The surface this nanobody covers is built largely from loops of its target, a lipocalin family protein from Bacteroides (the sequence may represent a single domain). An exposed stretch rich in aromatic rings lies beside a patch of basic side chains. Every structure and outcome described here is computed, and none has been measured.

Target sequence: MSKFWAIKDDVQTVPYVDLERYMGLWYEIASYPKWFEKGLTDVSAYYAIDGNSVNVINSGYKNGKLKRAKGRAAVVEGWGNARLKVSFFRPFYGKYWVVDLAPDYSWAVVSHPRRSSLWILCRTKTMDEACYESILNRLASNGFDTSLLVRMHHSL

Starting nanobody: QVQLVESGGGLVQAGGSLRLSCAVSGRITSDYAAGWFRQAPGKEREFVATILLSSGSTLYADSVKGRFTISRDTAKNMVFLQMNSLKIEDTALYYCAVVRSDEFIGPFYISRNAYWGQGTQVTVSS

In silico complex, binder last:
């Protein structure tokens, strides 16, 4: 039976993520609204393996001022590295589920399992529009409301 | 259905104290975090303090550390913010919020599924 027709199905993650290939810099292309931090631009995330965990640096600009947050992520065992917990303030954390991933790791889609958060990430500040639309179509088919996505503005 | 009602705001002189209360009605579980946020006129809402309901672990914004204390009463479904040594820059509308602890991702984002109160005004005068 195809899950394509089951709007309320649990969020599915990709079967495997090569964690070393996933590391490095990701630019936000679009995300669900940031209710309290409107006006952010140039949002990026940087990931680097550090022993059994991952160092996380989120960056962005608001009113010309750099905003940066340092955190850590841990892989949840048994899901092919596609499910992580990310924390910027211990003991608080957020679930980080890789729900779509380019075969060449050029873009990724990340969500919370309750569909309460969604990010479309790319190795470059812009994404081919046909590729973006294909991602949106798959997200809509998997129960995400893509009309809520807000595009990120990057300088250059 | 979860509802939050803040109280305890008011006008206070700089250096004074206020205690904010947040009454939580409806079903929440120990896997929630509660927090206080504030919004000054013309500014974005900012994080003040949070507490994990299961353990009582706390986190504070740098601007309020040492002056503000968040606490909870799990039996009464209450969250509090004791504000001491108040400064003029603490003037804001203060909001209580609750969210599942696994949906609090970081300083750029809080989950769309957070529950918010209406806010209580704190005004600090010279």
């Amino acid at each position: 039976m195809s899950k394509f027709w089951a709007i309320k199905d649990d969020v599915q993650t990709v079967p495997y993520v090569d964690l070393e290939r996933y590391m490095g810099l990701w630019y936000e292309i679009a995300s669900y609204p940031k209710w309290f931090e409107k006006g952010l631009t140039d949002v990026s995330a940087y990931y680097a393996i550090d022993g059994n965990s991952v160092n996380v640096i989120n960056s962005g600009y608001k009113n010309g001022k750099l905003k940066r947050a340092k955190g850590r992520a841990a892989v949840v065992e048994g899901w092919g590295n596609a499910r992580l917990k990310v924390s910027f303030f211990r003991p608080f954390y957020g679930k980080y589920w890789v729900v779509d991933l380019a075969p060449d790791y050029s873009w990724a889609v990340v969500s919370h399992p309750r569909r309460s958060s969604l990010w479309i990430l790319c190795r470059t500040k812009t994404m081919d529009e046909a590729c973006y639309e294909s991602i949106l179509n798959r997200l809509a088919s998997n129960g995400f409301d893509t009309s809520l996505l807000v595009r990120m503005h990057h300088s250059l | 259905q979860v509802q939050l009602v803040e109280s305890g705001g008011g006008l206070v002189q700089a250096g004074g104290s206020l205690r904010l209360s947040c009454a939580v009605s409806g079903r929440i579980t120990s896997d929630y975090a509660a927090g206080w946020f504030r919004q000054a006129p013309g500014k974005e809402r900012e994080f003040v303090a949070t507490i994990l309901l299961s353990s009582g672990s706390t986190l504070y914004a740098d601007s309020v550390k040492g002056r503000f204390t968040i606490s909870r009463d799990t039996a009464k479904n209450m969250v509090f913010l004791q504000m001491n040594s108040l400064k003029i820059e603490d003037t804001a509308l203060y909001y209580c919020a609750v969210v599942r602890s696994d949906e609090f991702i970081g300083p750029f984002y809080i989950s769309r599924n957070a529950y918010w109160g209406q806010g209580t005004q704190v005004t600090v005068s010279s």

Numbering runs sequentially along each chain and follows no antibody scheme. At the outset, the binder's CDR1 and CDR2 meet the target's Phe89, Pro91 and Phe92, while its long CDR3 reaches across to target Lys95, His112 and Arg114. All replacements are made in the binder, each on the current lead, which is initially the starting design.

With Asp102 to Gly, Phe104 to Leu and Phe108 to Gln, all in CDR3, the variant underperforms in silico by a wide margin. No reliable complex emerges. Glycine cannot keep the aspartate's salt bridge to target Lys95, and the rings that lay against target Phe89, Phe92 and Leu40 are gone. Any of these losses could be responsible.

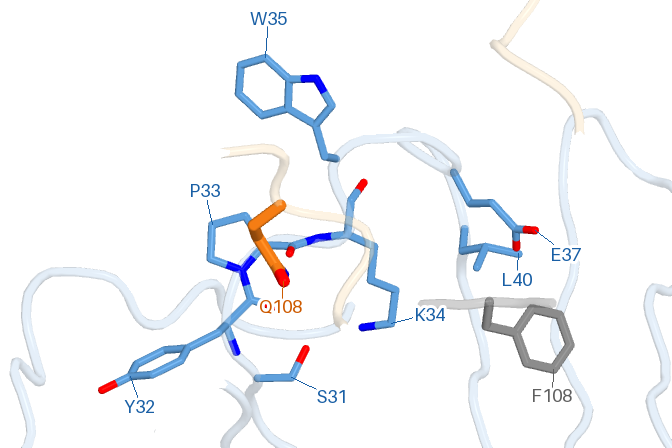
Phe108 to Gln, laid onto the earlier pose near target Lys34, Trp35 and Leu40, with the old side chain gray, the new one orange and target residues blue. Here and below, any dashes link polar atoms that lie close in one sampled model; some don't hold up in repeat predictions, and the text doesn't count them.

Ser57 to Asn and Leu59 to Arg in CDR2, with Arg112 to Ser in CDR3, perform about level with the current lead in silico. Asn57 still touches target Pro91, and Arg59 extends along the aromatic loop to hydrogen-bond with the backbone of target Arg90. Ser112 trades contact with target Tyr32 and Leu148 for a backbone bond to target Pro33. Gains and losses may cancel, and the lead is unchanged.

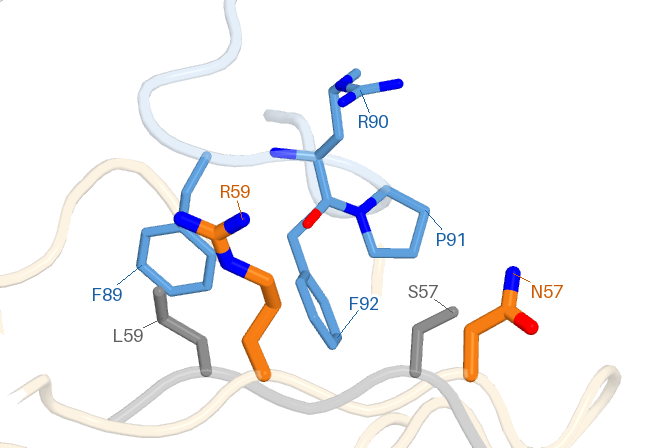
Leu59 to Arg and Ser57 to Asn beside target Phe89, Arg90, Pro91 and Phe92.

A variant carrying Asp102 to Ile and Glu103 to Asn underperforms severely in silico. Its placement is uncertain, but the old acids formed salt bridges with target Lys95 and Arg114, respectively. Removing both plausibly leaves this basic patch without a complementary partner.

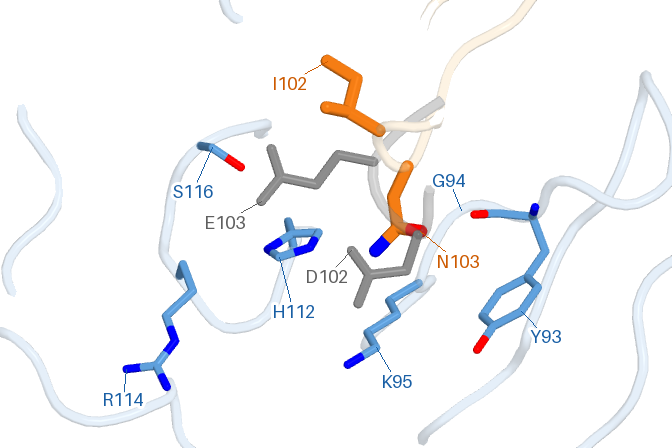
Glu103 to Asn and Asp102 to Ile near target Lys95, His112 and Arg114.

Ile105 to Pro, Phe108 to Trp and Tyr109 to His together outperform the current lead in silico. Position 105 leaves target Trp119 and settles against target Phe88, Tyr93 and Gly94, with main-chain hydrogen bonding to the aromatic loop. The backbone of binder Phe104 now pairs with target Tyr93. Trp108 moves from the area around target Leu40 to Phe36, and His109 from around target Trp119 to Phe88. Proline restricts backbone rotation and may favor this arrangement, although its contribution is not isolated. All three are carried forward.

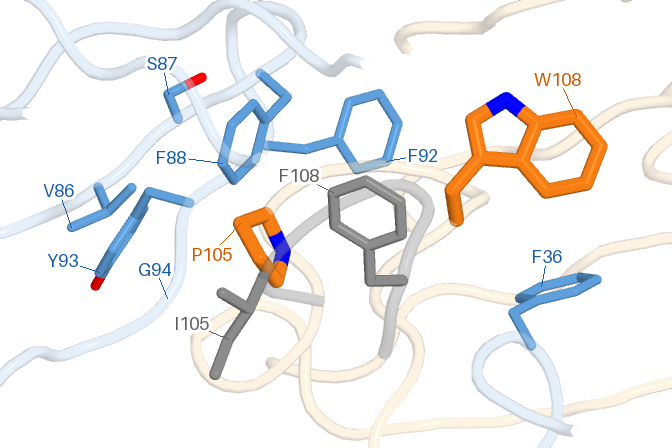
Ile105 to Pro and Phe108 to Trp among target Phe36, Phe88, Tyr93 and Gly94.

Combining Leu59 to Val, Arg100 to Glu and Arg112 to Trp yields a variant that underperforms heavily in silico. Val59 keeps the leucine's partners, Glu100 turns a like-charge approach to target Arg114 into a salt bridge, and Trp112 adds target Leu148 to its contact with Tyr32. These favorable-looking contacts do not explain the result.

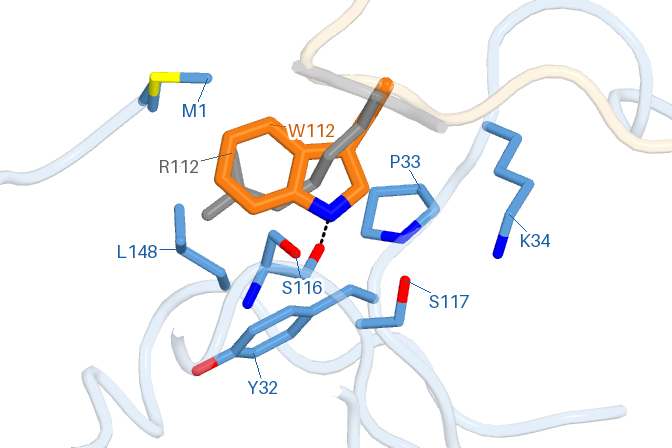
Arg112 to Trp near target Tyr32, Ser116 and Leu148.

Leu59 to Phe with Phe104 to Tyr outperforms the current lead in silico. Phe59 keeps target Phe89 but releases Phe92. Tyr104 retains the backbone pairing with target Tyr93 and now spans both phenylalanines, while binder Thr50 also reaches target Phe89. Better nesting of rings is a possible reason, as no bond from the new hydroxyl is evident. This variant becomes the lead.

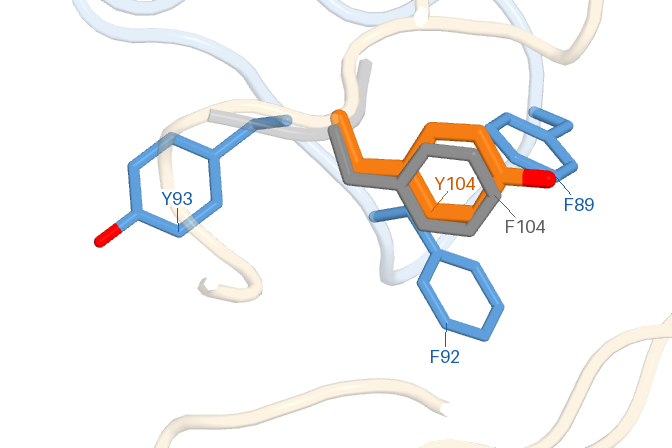
Phe104 to Tyr beside target Phe89, Phe92 and Tyr93.

When Arg100 to Thr accompanies Tyr104 to Ser, the design underperforms sharply in silico. Thr100 hydrogen-bonds to target Arg114, and Ser104 preserves the backbone pairing but loses target Phe89 and Phe92. Serine is probably too small to cover these rings, though the loss of the arginine may also count.

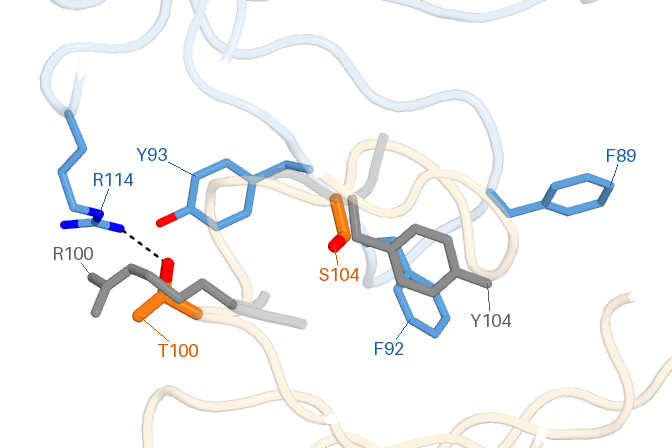
Tyr104 to Ser and Arg100 to Thr with target Phe89, Phe92, Tyr93 and Arg114.

Arg100 to Phe and Asp102 to Leu underperform greatly in silico, leaving no dependable binding geometry. The arginine lay against target Arg114, and the aspartate bonded to target Lys95 and His112. Hydrophobic side chains supply neither charge nor hydrogen bonds, and so seem ill suited to this polar area.

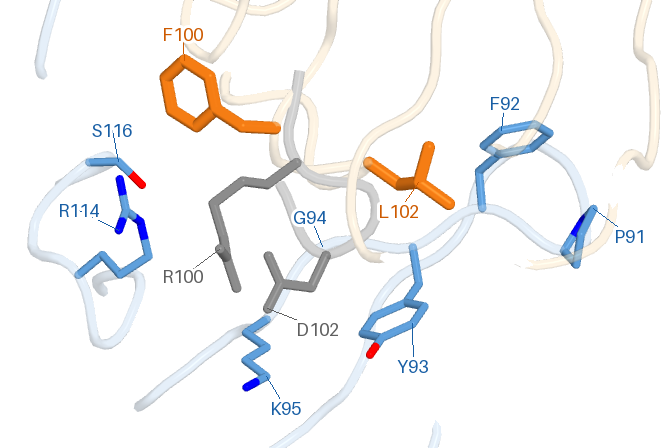
Asp102 to Leu and Arg100 to Phe, laid onto the earlier pose near target Tyr93, Lys95 and Arg114.

Ala33 to Gly in CDR1, Leu52 to Phe in CDR2 and Pro107 to Phe in CDR3 give a variant that underperforms by far in silico. The prediction does not settle on a complex. Ala33 and Leu52 both touched target Phe92, and Pro107 rested on target Phe89. Larger rings may crowd this loop, and losing the proline may loosen CDR3.

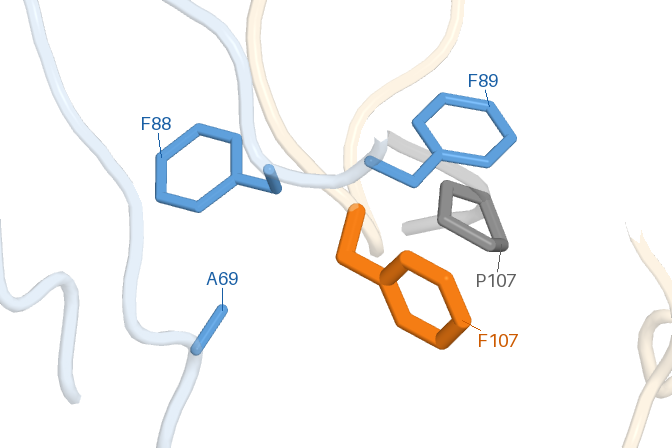
Pro107 to Phe, laid onto the earlier pose near target Ala69, Phe88 and Phe89.

The pair Arg100 to Lys and Ser111 to Ala underperforms drastically in silico, with no trustworthy placement. Ser111 only grazed target Ser116, and lysine preserves the charge next to target Arg114. Arginine's flat guanidinium group can stack on another arginine, which lysine cannot mimic, but the contacts leave so large a loss unexplained.

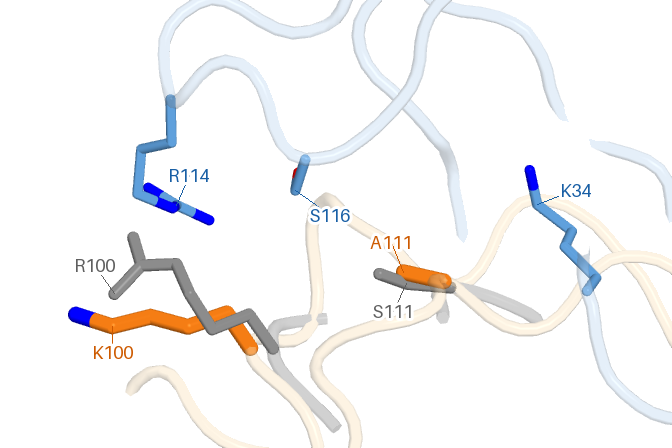
Arg100 to Lys and Ser111 to Ala near target Lys34, Arg114 and Ser116.

With Ser101 to Trp, Glu103 to His and Tyr104 to Phe, the design underperforms by a large margin in silico. Its orientation is unresolved. Tryptophan adds bulk where serine just brushed target Tyr93, and histidine removes the acid facing target Arg114. These are likelier causes than Phe104, which earlier leads accommodated.

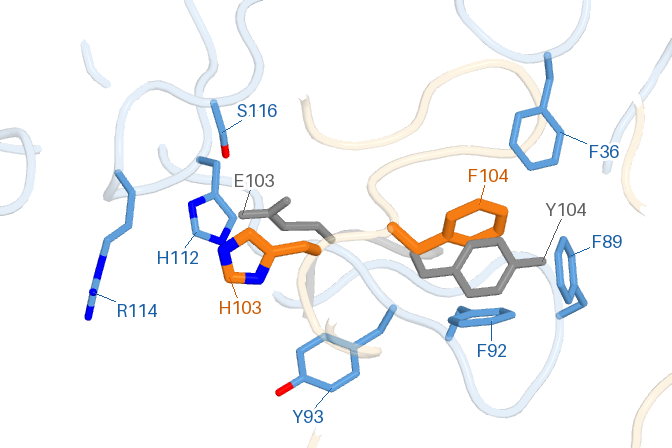
Tyr104 to Phe and Glu103 to His near target Phe89, Phe92, His112 and Arg114.

Asp102 to Tyr, Pro107 to Ile and Ser111 to Leu likewise underperform severely in silico, and no credible complex forms. The variant surrenders both the acid paired with target Lys95 and the proline against target Phe89, while enlarging the residue beside target Ser116. The effects cannot be separated.

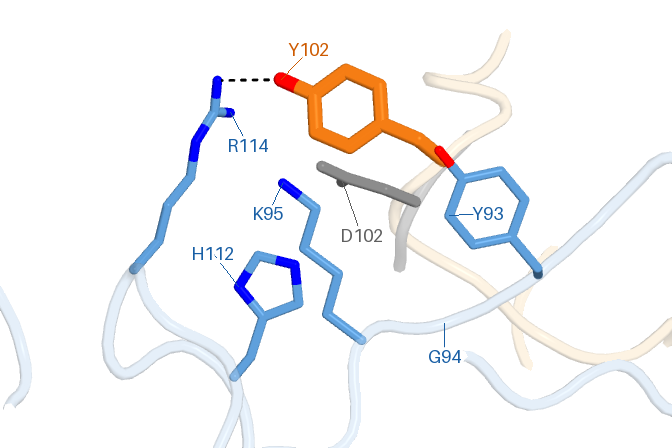
Asp102 to Tyr near target Tyr93, Lys95 and His112.

Tyr104 to Gln, joined by Asn113 to Met, underperforms heavily in silico. Met113 touches target Ser116 as the asparagine did. Gln104 turns toward target Phe88 and the backbone of Val86, abandoning target Phe89, Phe92 and the pairing with Tyr93. A flexible amide appears to be a poor substitute for a ring here.

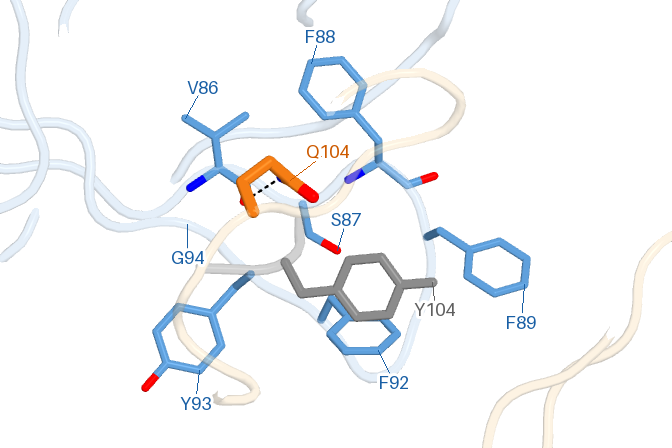
Tyr104 to Gln among target Val86, Phe88, Phe89, Phe92 and Tyr93.

The combination of Phe59 to Leu, Glu103 to Asp and Asn113 to Gly outperforms the current lead in silico. The restored Leu59 touches both target Phe89 and Phe92. The shorter Asp103 keeps target His112 and the hydrogen bond to Ser116 but gives up the salt bridge to Arg114, and Gly113 makes no lasting contact. Binder Phe37 shifts from target Phe36 to Trp35, while His109 picks up target Phe36. Smaller side chains may let the binder seat more comfortably. The variant takes over as lead.

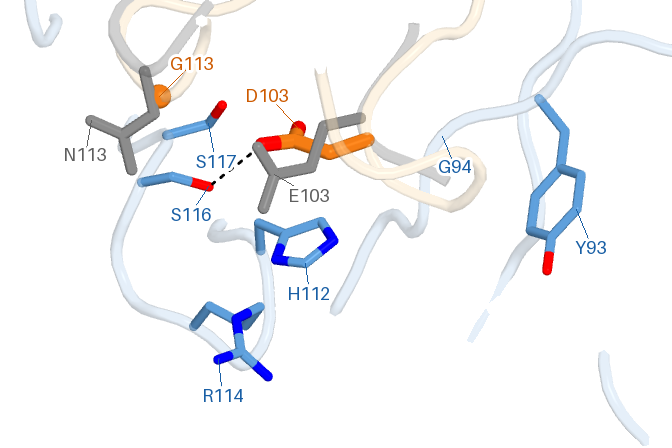
Glu103 to Asp and Asn113 to Gly near target His112, Arg114 and Ser116.

Ser101 to Ile, Tyr104 to Phe and Pro105 to Arg produce a variant that underperforms greatly in silico and has no well-defined position on the target. Pro105 sat against target Phe88, Tyr93 and Gly94, where a long cation would plausibly disturb the close backbone approach. Added bulk at 101 or the missing hydroxyl at 104 may contribute.

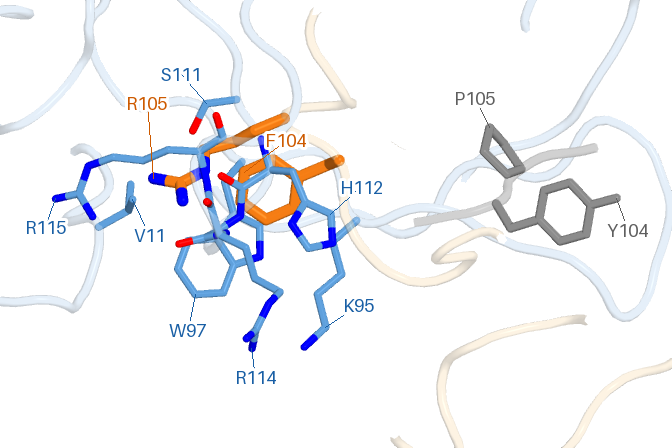
Pro105 to Arg and Tyr104 to Phe, laid onto the earlier pose, with target Lys95, Trp97, His112 and Arg114.

Given Asp103 to Glu, Trp108 to Gly and His109 to Tyr, the binder underperforms sharply in silico. It also adopts a different pose. Glu103 keeps target Ser116 but loses His112, Tyr109 retains target Phe36 and Phe88, and Gly108 makes only glancing contacts. Since Glu103 and Tyr109 both occur in the starting design, suspicion falls on the glycine. Trp108 scarcely reached target Phe36, so its bulk may serve to shape CDR3.

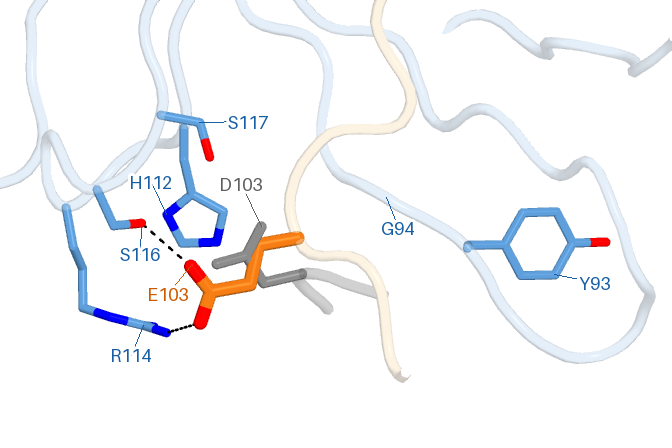
Asp103 to Glu near target His112, Arg114 and Ser116.

Leu52 to Gln, Tyr104 to Phe and Gly106 to Glu underperform by a wide margin in silico, without a convincing complex. Glutamine puts a polar group where leucine covered target Pro91 and Phe92. Gly106 had no persistent target contact, but may allow a turn between the flanking prolines that glutamate resists.

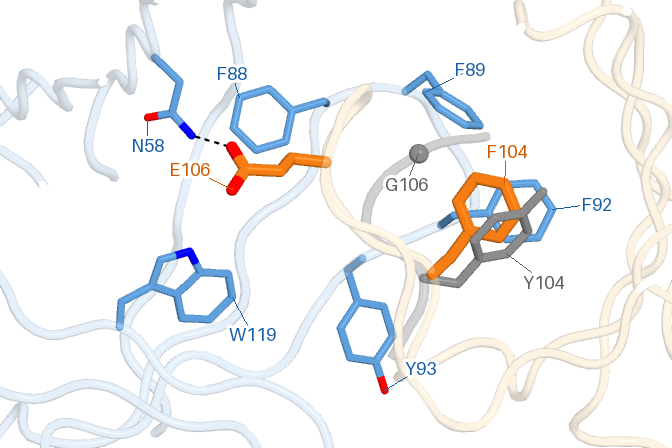
Tyr104 to Phe and Gly106 to Glu near target Phe88, Phe89, Phe92 and Tyr93.

The best design overall carries Glu103 to Asp, Phe104 to Tyr, Ile105 to Pro, Phe108 to Trp, Tyr109 to His and Asn113 to Gly. It far outperforms the starting nanobody in silico, although its interface is predicted with only moderate confidence.

Final sequence: QVQLVESGGGLVQAGGSLRLSCAVSGRITSDYAAGWFRQAPGKEREFVATILLSSGSTLYADSVKGRFTISRDTAKNMVFLQMNSLKIEDTALYYCAVVRSDDYPGPWHISRGAYWGQGTQVTVSS

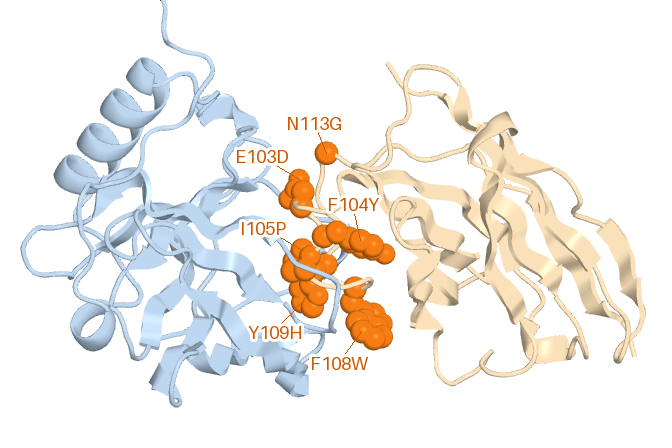
The whole final complex, with the target pale blue, the binder pale orange and side chains that differ from the start as orange spheres.

For this target, the predictions favor a binder that covers the aromatic loop and pairs with its backbone. That means an aromatic ring at binder position 104, preferably tyrosine, against target Phe92, with Pro105 beside target Phe88 and Pro107 on target Phe89. Leucine suits binder position 52, while 59 accepts more variety. Toward target Phe36, the favored combination is Trp108 with His109. At the basic patch, the predictions favor Asp102 for target Lys95, an acid at 103 for target His112 and Ser116, and Arg100 against target Arg114 despite their like charges.

The patterns to avoid are loss of either acid, replacement of Arg100, small or non-aromatic residues at 104, bulk at 101, and disruption of the Pro105, Gly106, Pro107 segment. Because replacements always come in groups, each of these preferences remains an inference about predicted binding.